The target is a NUDIX domain-containing protein from Nonomuraea, possibly a single domain of it: MPGSAGALVFVGGQALLLWRDPSGWEIPLGEIGPGEDAQVAAARHVEEQTGWRPGPLQPLIRVRSAGDDHAIFVANRASPGAEERRTMWVPVLRVQELIDEQAITSATTTAALLYQLADLLQVRAVH

The starting binder is a nanobody of 117 residues: EVQLVESGGGLVQPGGSLRLSCAASGGTIFRGTVGWFRQAPGKEREFVAAILVRLGPAAYADSVKGRFTISADNSKNTAYLQMNSLKPEDTAVYYCAKLYANTDPDWGQGTLVTVSS

Backbone model:
Amino acid sequence: MPGSAGALVFVGGQALLLWRDPSGWEIPLGEIGPGEDAQVAAARHVEEQTGWRPGPLQPLIRVRSAGDDHAIFVANRASPGAEERRTMWVPVLRVQELIDEQAITSATTTAALLYQLADLLQVRAVH
Amino acid sequence: EVQLVESGGGLVQPGGSLRLSCAASGGTIFRGTVGWFRQAPGKEREFVAAILVRLGPAAYADSVKGRFTISADNSKNTAYLQMNSLKPEDTAVYYCAKLYANTDPDWGQGTLVTVSS
């Protein structure tokens, strides 16, 4: 059972990241509450941490390491709330620059972004 | 290691504007995340804004959004913080920093901004 859930909000080739002081750009992620479904928790964390309301979520990747088990979803639509928080939209095609510069803090954020990049590149290569 | 020097601070009346500069020197390419932070007397240092200096996207603290604009000029290895509609609560020492995942930032020395009648 995952202990945490989060989501990559991916719209128009761009991922929604938030700044976590001091450590870097991350996807929204947080604990799954008692009796809470992982997908519901992920949507809740997107809204609470970024101010964006995500559209329907689909499973993206499960990231496991010692002591951590993160269920990550993707949303391909989102609408802004009344006030955006410390967020930005970053082109996924340029995520390697963020990684090379050590601007991304977490293995979970890195894995989610690279997984989405791999999916995007498969689509572009097939066309 | 990047050396950062802030400038542009000073005394300004409420409603006024200031532009802070953060010049980076050394042999390191100006890239990645540069941020502005501030510390008022008796308070913890708080996030103000950050920019991905080569990609362009920026993020802001709620308290400054719409009033402050962070920018970068990569040809000059300089980041800027344009502060408009200044309020007394913006009074603080402003620091720029080069931010890295999971390591300590490279901090500048700070520049004082005082907003007072």
């Amino acid at each position: 059972m995952p202990g945490s859930a989060g989501a990559l909000v991916f719209v128009g080739g761009q991922a929604l990241l938030l700044w976590r002081d001091p450590s870097g750009w991350e996807i929204p992620l947080g604990e799954i509450g008692p009796g809470e479904d992982a997908q519901v928790a992920a949507a809740r964390h997107v809204e609470e941490q970024t101010g964006w309301r995500p559209g329907p979520l689909q499973p993206l990747i499960r990231v496991r390491s010692a002591g951590d088990d993160h269920a990550i979803f993707v949303a391909n639509r989102a609408s802004p709330g009344a006030e955006e928080r410390r967020t930005m939209w970053v082109p996924v095609l340029r995520v390697q620059e963020l990684i090379d510069e050590q601007a991304i803090t977490s293995a979970t954020t890195t894995a989610a972004l690279l997984y989405q990049l791999a999916d995007l590149l498969q689509v572009r290569a097939v066309h | 290691e990047v050396q950062l020097v802030e400038s542009g601070g000073g005394l300004v009346q409420p409603g006024g504007s200031l532009r802070l500069s953060c010049a980076a020197s050394g042999g390191t390419i100006f890239r990645g995340t540069v941020g502005w932070f501030r510390q008022a007397p008796g308070k913890e240092r708080e996030f103000v804004a950050a920019i991905l200096v080569r990609l362009g996207p920026a993020a802001y603290a709620d308290s400054v959004k719409g009033r402050f604009t962070i920018s970068a000029d990569n040809s000059k290895n300089t980041a800027y913080l344009q502060m408009n509609s200044l309020k007394p609560e913006d009074t603080a020492v402003y620091y720029c920093a080069k931010l890295y995942a999971n390591t300590d930032p490279d901090w500048g020395q700070g520049t004082l901004v005082t907003v007072s009648s």

The site combines the target's strand residues Trp19, Trp25, Thr87 and Met88, a helix bearing Glu97, Leu98 and Glu101, and neighboring loops. The binder meets it with all three CDR loops, while its framework residues Phe47 and Lys65 touch the target's Arg86 and Glu84. Numbering is sequential along each chain and follows no antibody scheme.

All structures and binding outcomes here are predictions from a modeled interface, not measurements. Each trial makes substitutions in the binder and is compared with the reference, the best design up to that point.

Trial 1 combines Thr33Ile in CDR1 with Tyr100Phe in CDR3. Thr33 packs against the target's Trp19 and hydrogen bonds to its Trp25, while Tyr100 only grazes its Pro22 and Gln102. After these substitutions, the binder is predicted to lose affinity, and it has no reliable pose. Both remove a hydroxyl, and the one on Thr33, which has a known partner, seems the likelier loss.

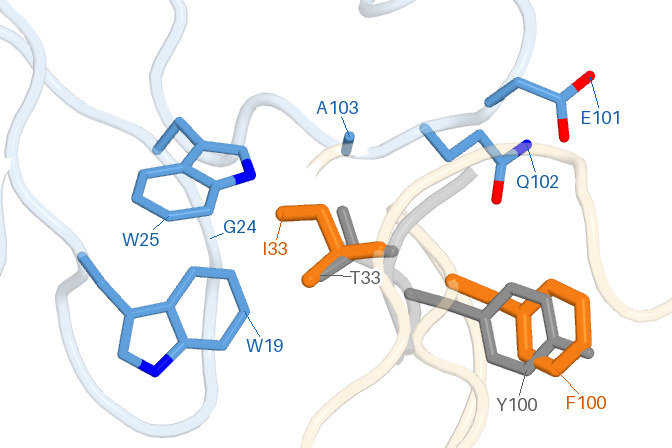
Thr33Ile and Tyr100Phe laid onto the earlier pose near the target's Trp19, Trp25 and Gln102, with old side chains gray, new ones orange and target residues blue. Here and below, any dashes link polar atoms that lie close in one sampled model; a bond that most other predictions lack is treated as absent in the text.

Trial 2 makes Leu55Pro in CDR2 and Leu99Ala in CDR3. Leu55 rests on the target's Arg94 and Glu97, and Leu99 on its Trp19. Evaluated together, the substitutions hurt predicted binding and leave the binder's placement uncertain. Each shortens a hydrophobic side chain that touches the target, and proline also restricts the backbone, so either could be responsible.

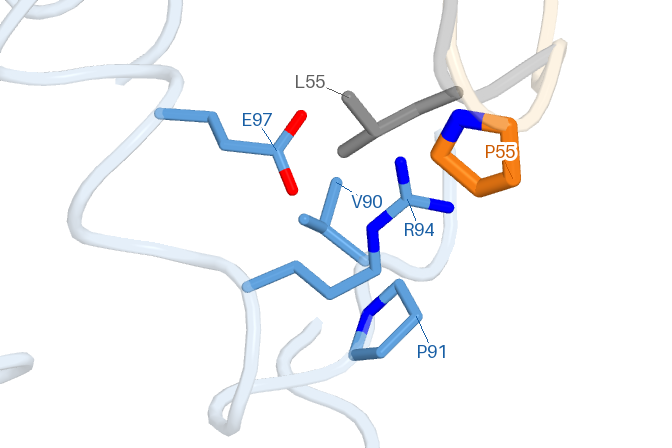
Leu55Pro laid onto the earlier pose, beside the target's Val90, Arg94 and Glu97.

Trial 3 pairs Leu55Pro with Ala58Ile and Leu99Ile. The two leucines have the contacts just described, and Ala58 brushes the target's Thr87 and Met88. The predicted effect on binding is negative, again without a dependable pose. Proline at 55 is common to this trial and the previous one, which makes it a suspect, although the new branched side chains may also fit poorly.

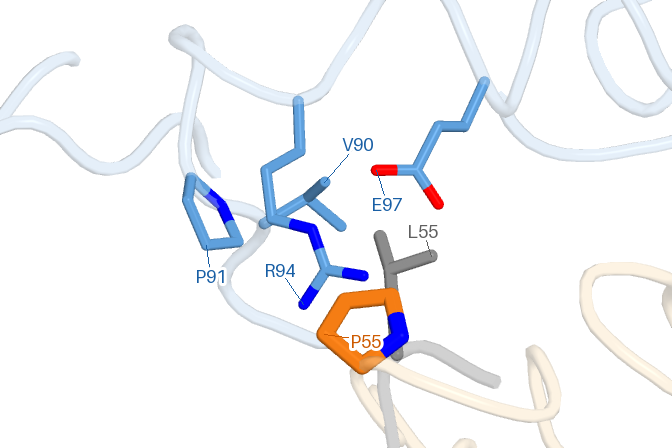
Leu55Pro overlaid on the earlier pose, with the target's Val90, Pro91, Arg94 and Glu97.

Trial 4 makes Pro57Ser alone, at a CDR2 position that lies against the target's Met88. With serine in place, the binder plausibly binds better, according to the model, and becomes the reference. Ser57 keeps the Met88 contact. Nearby, the binder's Arg54 gains a salt bridge to the target's Glu97, which Leu55 no longer packs against. Removing the proline ring probably lets the loop settle more comfortably along the helix.

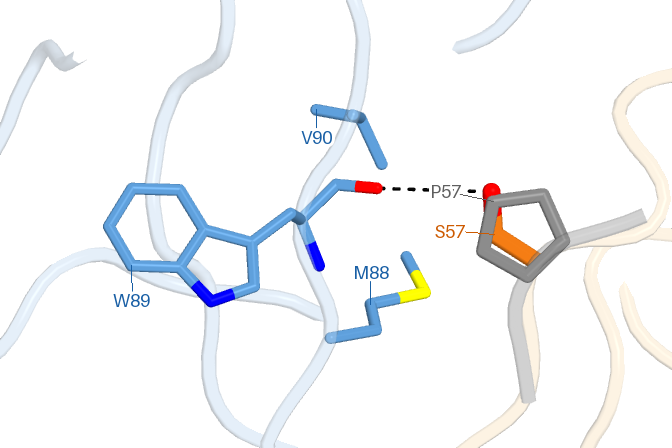
Pro57Ser beside the target's Met88, Trp89 and Val90.

Trial 5 combines Arg54Ile, Leu55Asp and Tyr100Asn. In the reference, Arg54 forms salt bridges with the target's Glu97 and Glu101, Leu55 packs on its Val90, Arg94 and Leu98, and Tyr100 skims its Ser23 and Gln102. Modeling suggests a large loss of affinity, with no convincing pose. Removing a positive charge and placing a negative one on a partly hydrophobic patch beside an acidic helix is a likely cause, but the three effects cannot be separated.

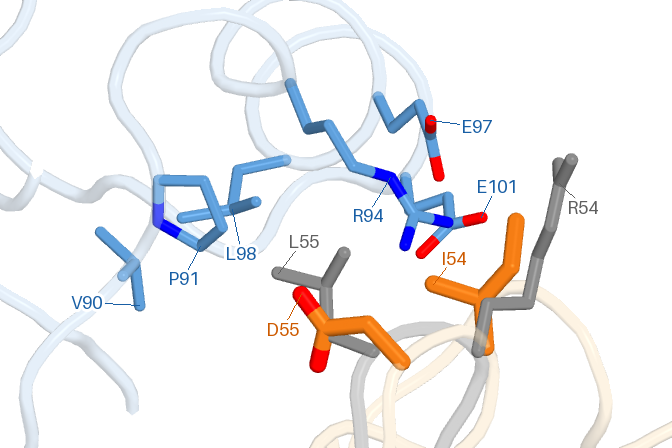
Leu55Asp and Arg54Ile laid onto the earlier pose near the target's Val90, Arg94, Glu97, Leu98 and Glu101.

Trial 6 makes Thr33Phe and Arg54Trp. Thr33 touches the target's Trp19 and Trp25, hydrogen bonding to the latter, and Arg54 pairs with its Glu97 and Glu101. The variant's predicted affinity comes out far behind the reference, and its pose is unresolved. Two large rings replace polar groups, and a phenylalanine at 33 may well crowd the tryptophans while offering them no hydrogen bond.

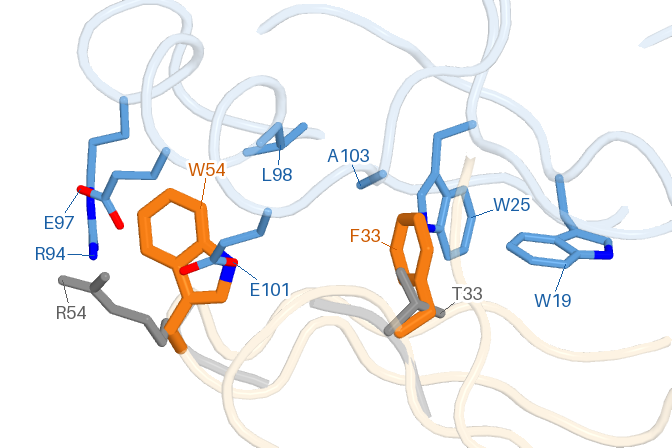
Thr33Phe and Arg54Trp laid onto the earlier pose near the target's Trp19, Trp25, Glu97 and Glu101.

Trial 7 makes Leu99Tyr and Ala101Gly in CDR3. Leu99 touches only the target's Trp19. Ala101 packs on the target's Gln102 and Thr105 and shares a backbone hydrogen bond with that glutamine. After these substitutions, the binder shows a large predicted gain in affinity and becomes the reference. Tyr99 keeps Trp19, extends to the target's Asp21 and Pro22, and hydrogen bonds to Asp21, while Gly101 retains only glancing contacts. The tyrosine's reach and hydroxyl are the natural explanation, though glycine may help the loop accommodate it.

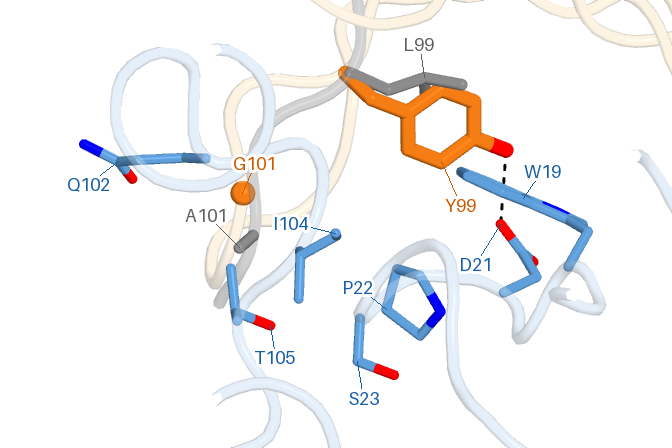
Ala101Gly and Leu99Tyr among the target's Trp19, Asp21, Pro22, Gln102 and Thr105.

Trial 8 makes Ser57Asn and Asn102Asp. Ser57 lies on the target's Met88, and the binder's Asn102 packs against and hydrogen bonds to the target's Thr105. On evaluation, the pair neither helps nor hurts predicted binding, so the reference stays. Asn57 keeps Met88 and adds a hydrogen bond to the backbone of the target's Trp89, whereas Asp102 has no steady contact. The binder's Leu55 also shifts from the target's Val90 to its Leu98. The gains and losses may cancel, or may all be minor.

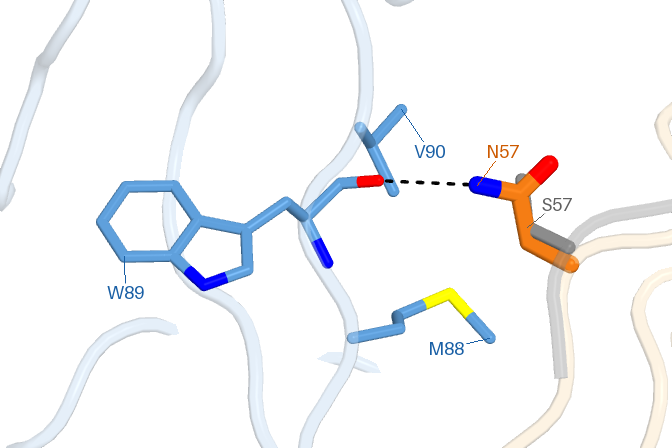
Ser57Asn beside the target's Met88, Trp89 and Val90.

Trial 9 makes Tyr100Ser, where the tyrosine has only a faint contact with the target's Gln102. The computed effect on binding is negative. Serine keeps that faint contact, so direct interactions do not explain the result. Elsewhere, the binder's Asn102 loses its hydrogen bond to the target's Thr105 and its Arg54 approaches the like-charged target Arg94, although Leu55 and Tyr60 of the binder gain contacts. The tyrosine may help hold CDR3 in shape.

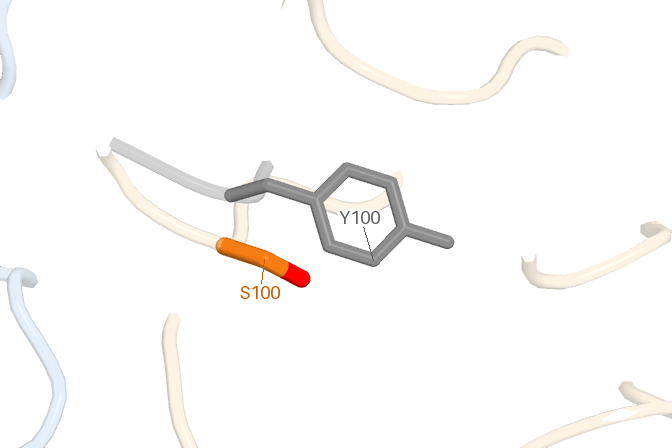
Tyr100Ser, with no target residue close enough to be drawn.

Trial 10 combines Thr33Val and Leu52Ile. Thr33 sits on the target's two tryptophans with its hydrogen bond to Trp25, and Leu52, in CDR2, packs among the target's Trp25, Met88 and Leu98. With both substitutions, the binder is expected to bind far worse, and it cannot be placed with confidence. Side-chain sizes hardly change, which suggests that this area needs the threonine hydroxyl, the particular branching of leucine, or both.

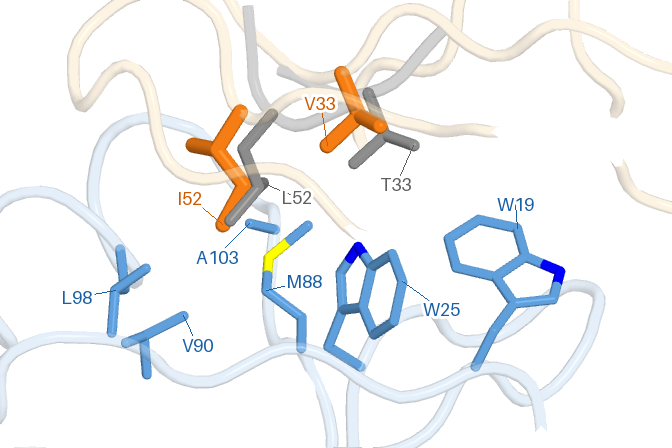
Leu52Ile and Thr33Val near the target's Trp19, Trp25, Met88 and Leu98.

Trial 11 makes Ser57Asp alone, replacing the serine that rests on the target's Met88. Modeling suggests that the binder loses a great deal of affinity, and no trustworthy pose emerges. The similarly sized asparagine is tolerated in trial 8, so charge is the probable problem. A carboxylate is costly to shield from water beside methionine, and it cannot donate a hydrogen bond to a backbone carbonyl.

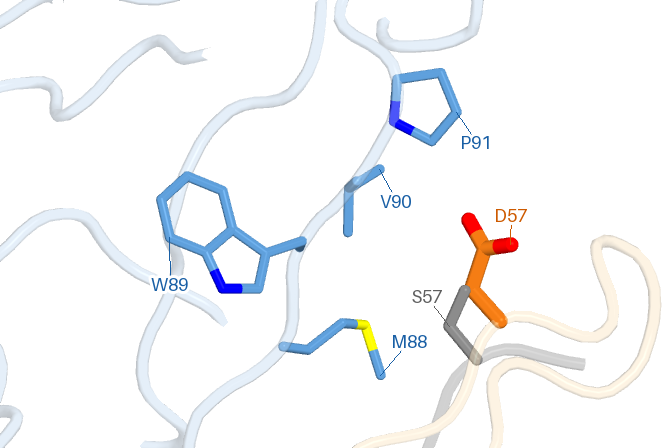
Ser57Asp beside the target's Met88, Trp89, Val90 and Pro91.

Trial 12 makes Leu52Tyr and Ser57Lys. Both original residues touch the target's Met88, and Leu52 also meets its Trp25 and Leu98. Predicted affinity comes out far behind the reference, without a settled pose. Tyrosine may be too bulky for the space at 52, and lysine brings both length and charge to 57, so either could account for the result.

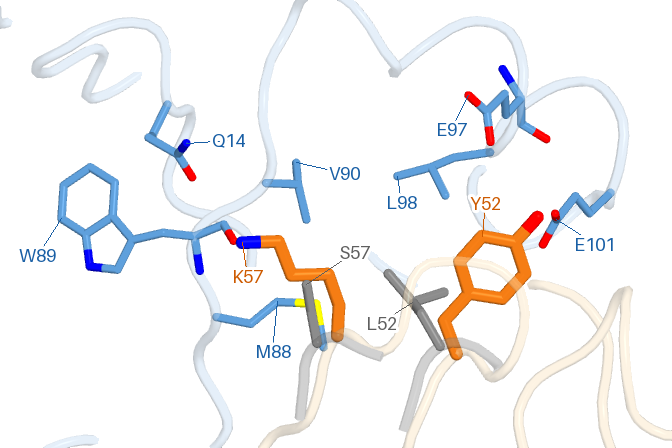
Leu52Tyr and Ser57Lys laid onto the earlier pose near the target's Met88, Trp89, Val90 and Leu98.

Trial 13 combines Ala59Thr, Tyr99Leu and Asn102Leu. Ala59, in CDR2, fits against the target's Trp25, Arg86 and Thr87. Tyr99 spans the target's Trp19, Asp21 and Pro22, and Asn102 hydrogen bonds to its Thr105. After these substitutions, the binder shows a large predicted loss of affinity, and its orientation is uncertain. Leucine at 99 cannot form the hydrogen bond to Asp21, which fits the reading of trial 7, but the other two changes may contribute.

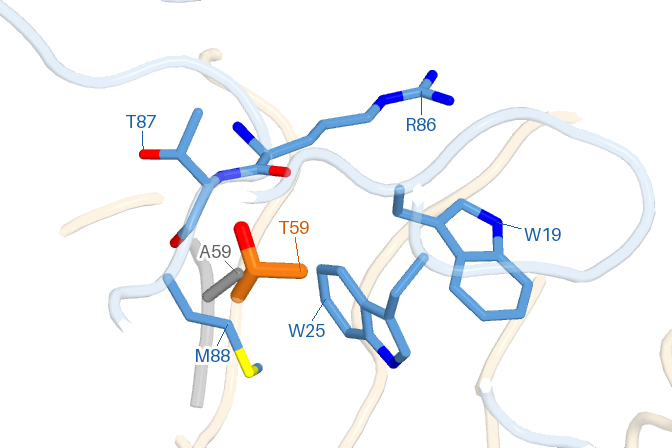
Ala59Thr near the target's Trp19, Trp25, Arg86, Thr87 and Met88.

Trial 14 makes Leu52Phe, Ala59Thr and Asp104Glu. Leu52 and Ala59 both touch the target's Trp25, along with its Met88 and Leu98 for the former and its Arg86 and Thr87 for the latter. Asp104, in CDR3, has no steady partner. Evaluated together, the three hurt predicted binding severely.

Phe52 leaves Trp25 and Met88 to lie on the target's Leu98, Glu101 and Ala103. Thr59 keeps its neighbors and adds a hydrogen bond to the Thr87 backbone, while Glu104 remains free. The binder's CDR3 gains some contacts and loses the hydrogen bond to Thr105, and its Ala50 and Leu55 come away from the target's Trp25 and Val90. Disturbed packing around Trp25 probably outweighs the additions.

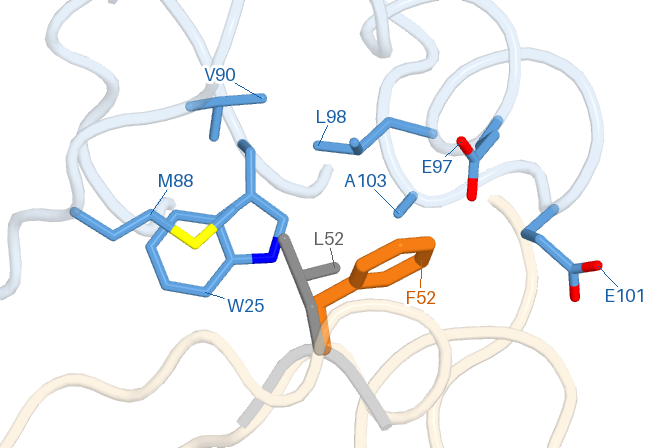
Leu52Phe near the target's Trp25, Met88, Leu98, Glu101 and Ala103.

Trial 15 combines Val53Pro in CDR2 with Asn102Asp and Thr103Arg in CDR3. Val53 has no lasting contact, Asn102 hydrogen bonds to the target's Thr105, and Thr103 grazes its Pro22. The predicted effect on binding is positive, and this variant becomes the reference. Asp102 now packs on the target's Gln102, and the binder's Leu55 picks up the target's Leu98, but neither Pro53 nor Arg103 touches it steadily. Similar changes at 55 and 102 bring no gain in trial 8, so the contacts explain little. The proline may stiffen CDR2 in a useful shape.

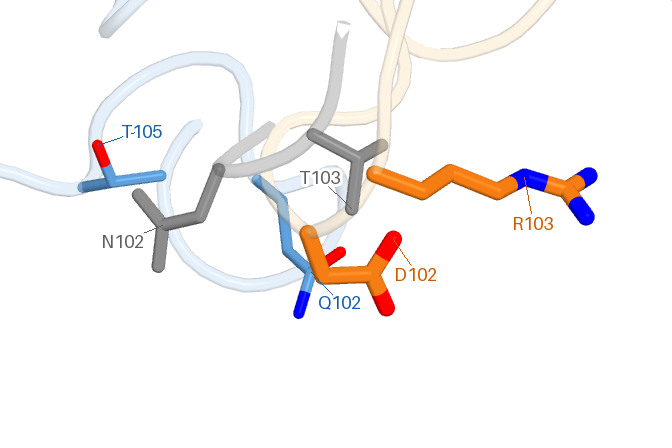
Asn102Asp and Thr103Arg near the target's Gln102 and Thr105.

Trial 16 makes Leu52Glu and Asp102His. Leu52 sits among the target's Trp25, Met88 and Leu98, and Asp102 lies against its Gln102. With these in place, the model indicates that the binder plausibly binds far worse, and it offers no firm pose. Burying a carboxylate among three hydrophobic side chains is the likelier cause, although the histidine is not tested alone.

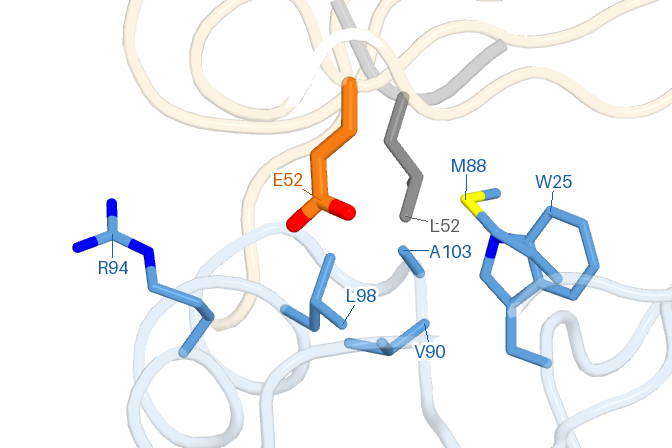
Leu52Glu near the target's Trp25, Met88, Val90 and Leu98.

Trial 17 makes Phe30Ser in CDR1 and Asp104Pro in CDR3, at two positions without steady target contacts. Modeling suggests that the binder retains its affinity, and the reference is unchanged. Ser30 just reaches the target's Glu101, and Pro104 still has no partner. Both positions appear peripheral enough to accept quite different side chains.

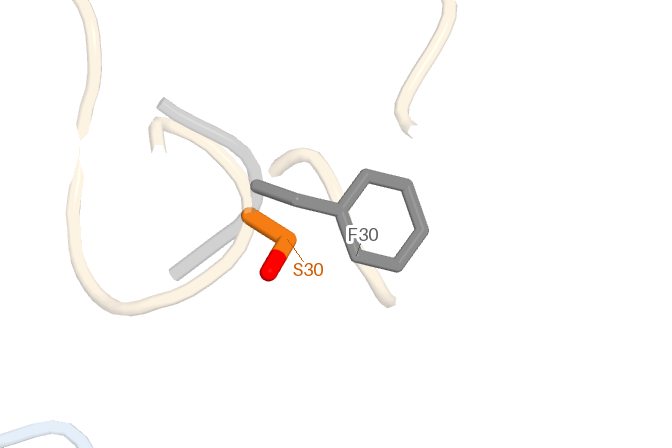
Phe30Ser, with no target residue near enough to be shown.

Trial 18 makes Arg54Ser alone. Arg54 packs on the target's Glu97 and Glu101 and forms a salt bridge with the latter. The variant's predicted affinity comes out about even, so the substitution is not carried forward. Ser54 hydrogen bonds to Glu101 and, through its backbone, to the target's Arg94. These bonds apparently make up for the salt bridge, so losing the arginine's charge need not be what drives the outcomes of trials 5 and 6.

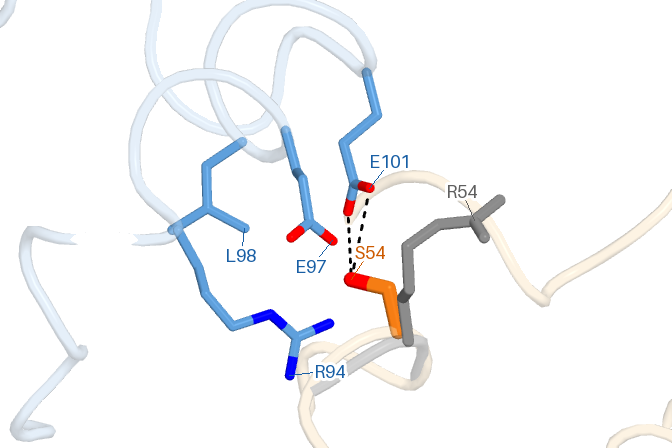
Arg54Ser beside the target's Arg94, Glu97, Leu98 and Glu101.

The best design overall comes from trial 15 and carries Val53Pro, Pro57Ser, Leu99Tyr, Ala101Gly, Asn102Asp and Thr103Arg. It has a confidently modeled interface and is predicted to bind far better than the starting nanobody.

Its sequence is: EVQLVESGGGLVQPGGSLRLSCAASGGTIFRGTVGWFRQAPGKEREFVAAILPRLGSAAYADSVKGRFTISADNSKNTAYLQMNSLKPEDTAVYYCAKYYGDRDPDWGQGTLVTVSS

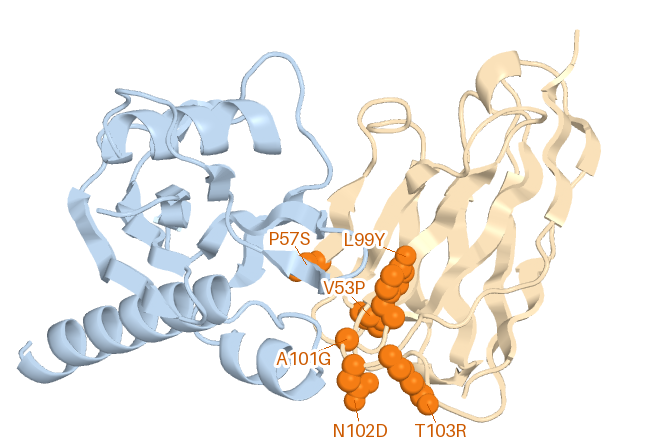
The whole final complex, with the target pale blue, the binder pale orange and the side chains that differ from the start as orange spheres.

The predictions favor a binder that fits closely around the target's Trp19, Trp25, Met88 and Leu98. On the binder, that means threonine at 33 for its hydrogen bond to Trp25, leucine at 52 and 55 for hydrophobic packing, and a small alanine at 59. Every variant altering one of these fares worse in the model, though always alongside other substitutions. Tyrosine at 99, introduced with glycine at 101, accompanies the largest predicted gain and links the target's Trp19 to its Asp21 and Pro22.

Around that core, the predictions favor a small, neutral polar residue at binder position 57 and a side chain at 54 that can pair with the target's Glu101, either arginine or serine. Tyr100 is worth keeping despite its sparse contacts. Pro53, Asp102 and Arg103 are supported only as a group, while positions 30 and 104 look permissive. The changes to avoid are aspartate at 57 and serine at 100, each unfavorable alone, and, on less direct evidence, aromatic, beta-branched or charged residues at 52, nonpolar replacements at 33, and proline or aspartate at 55.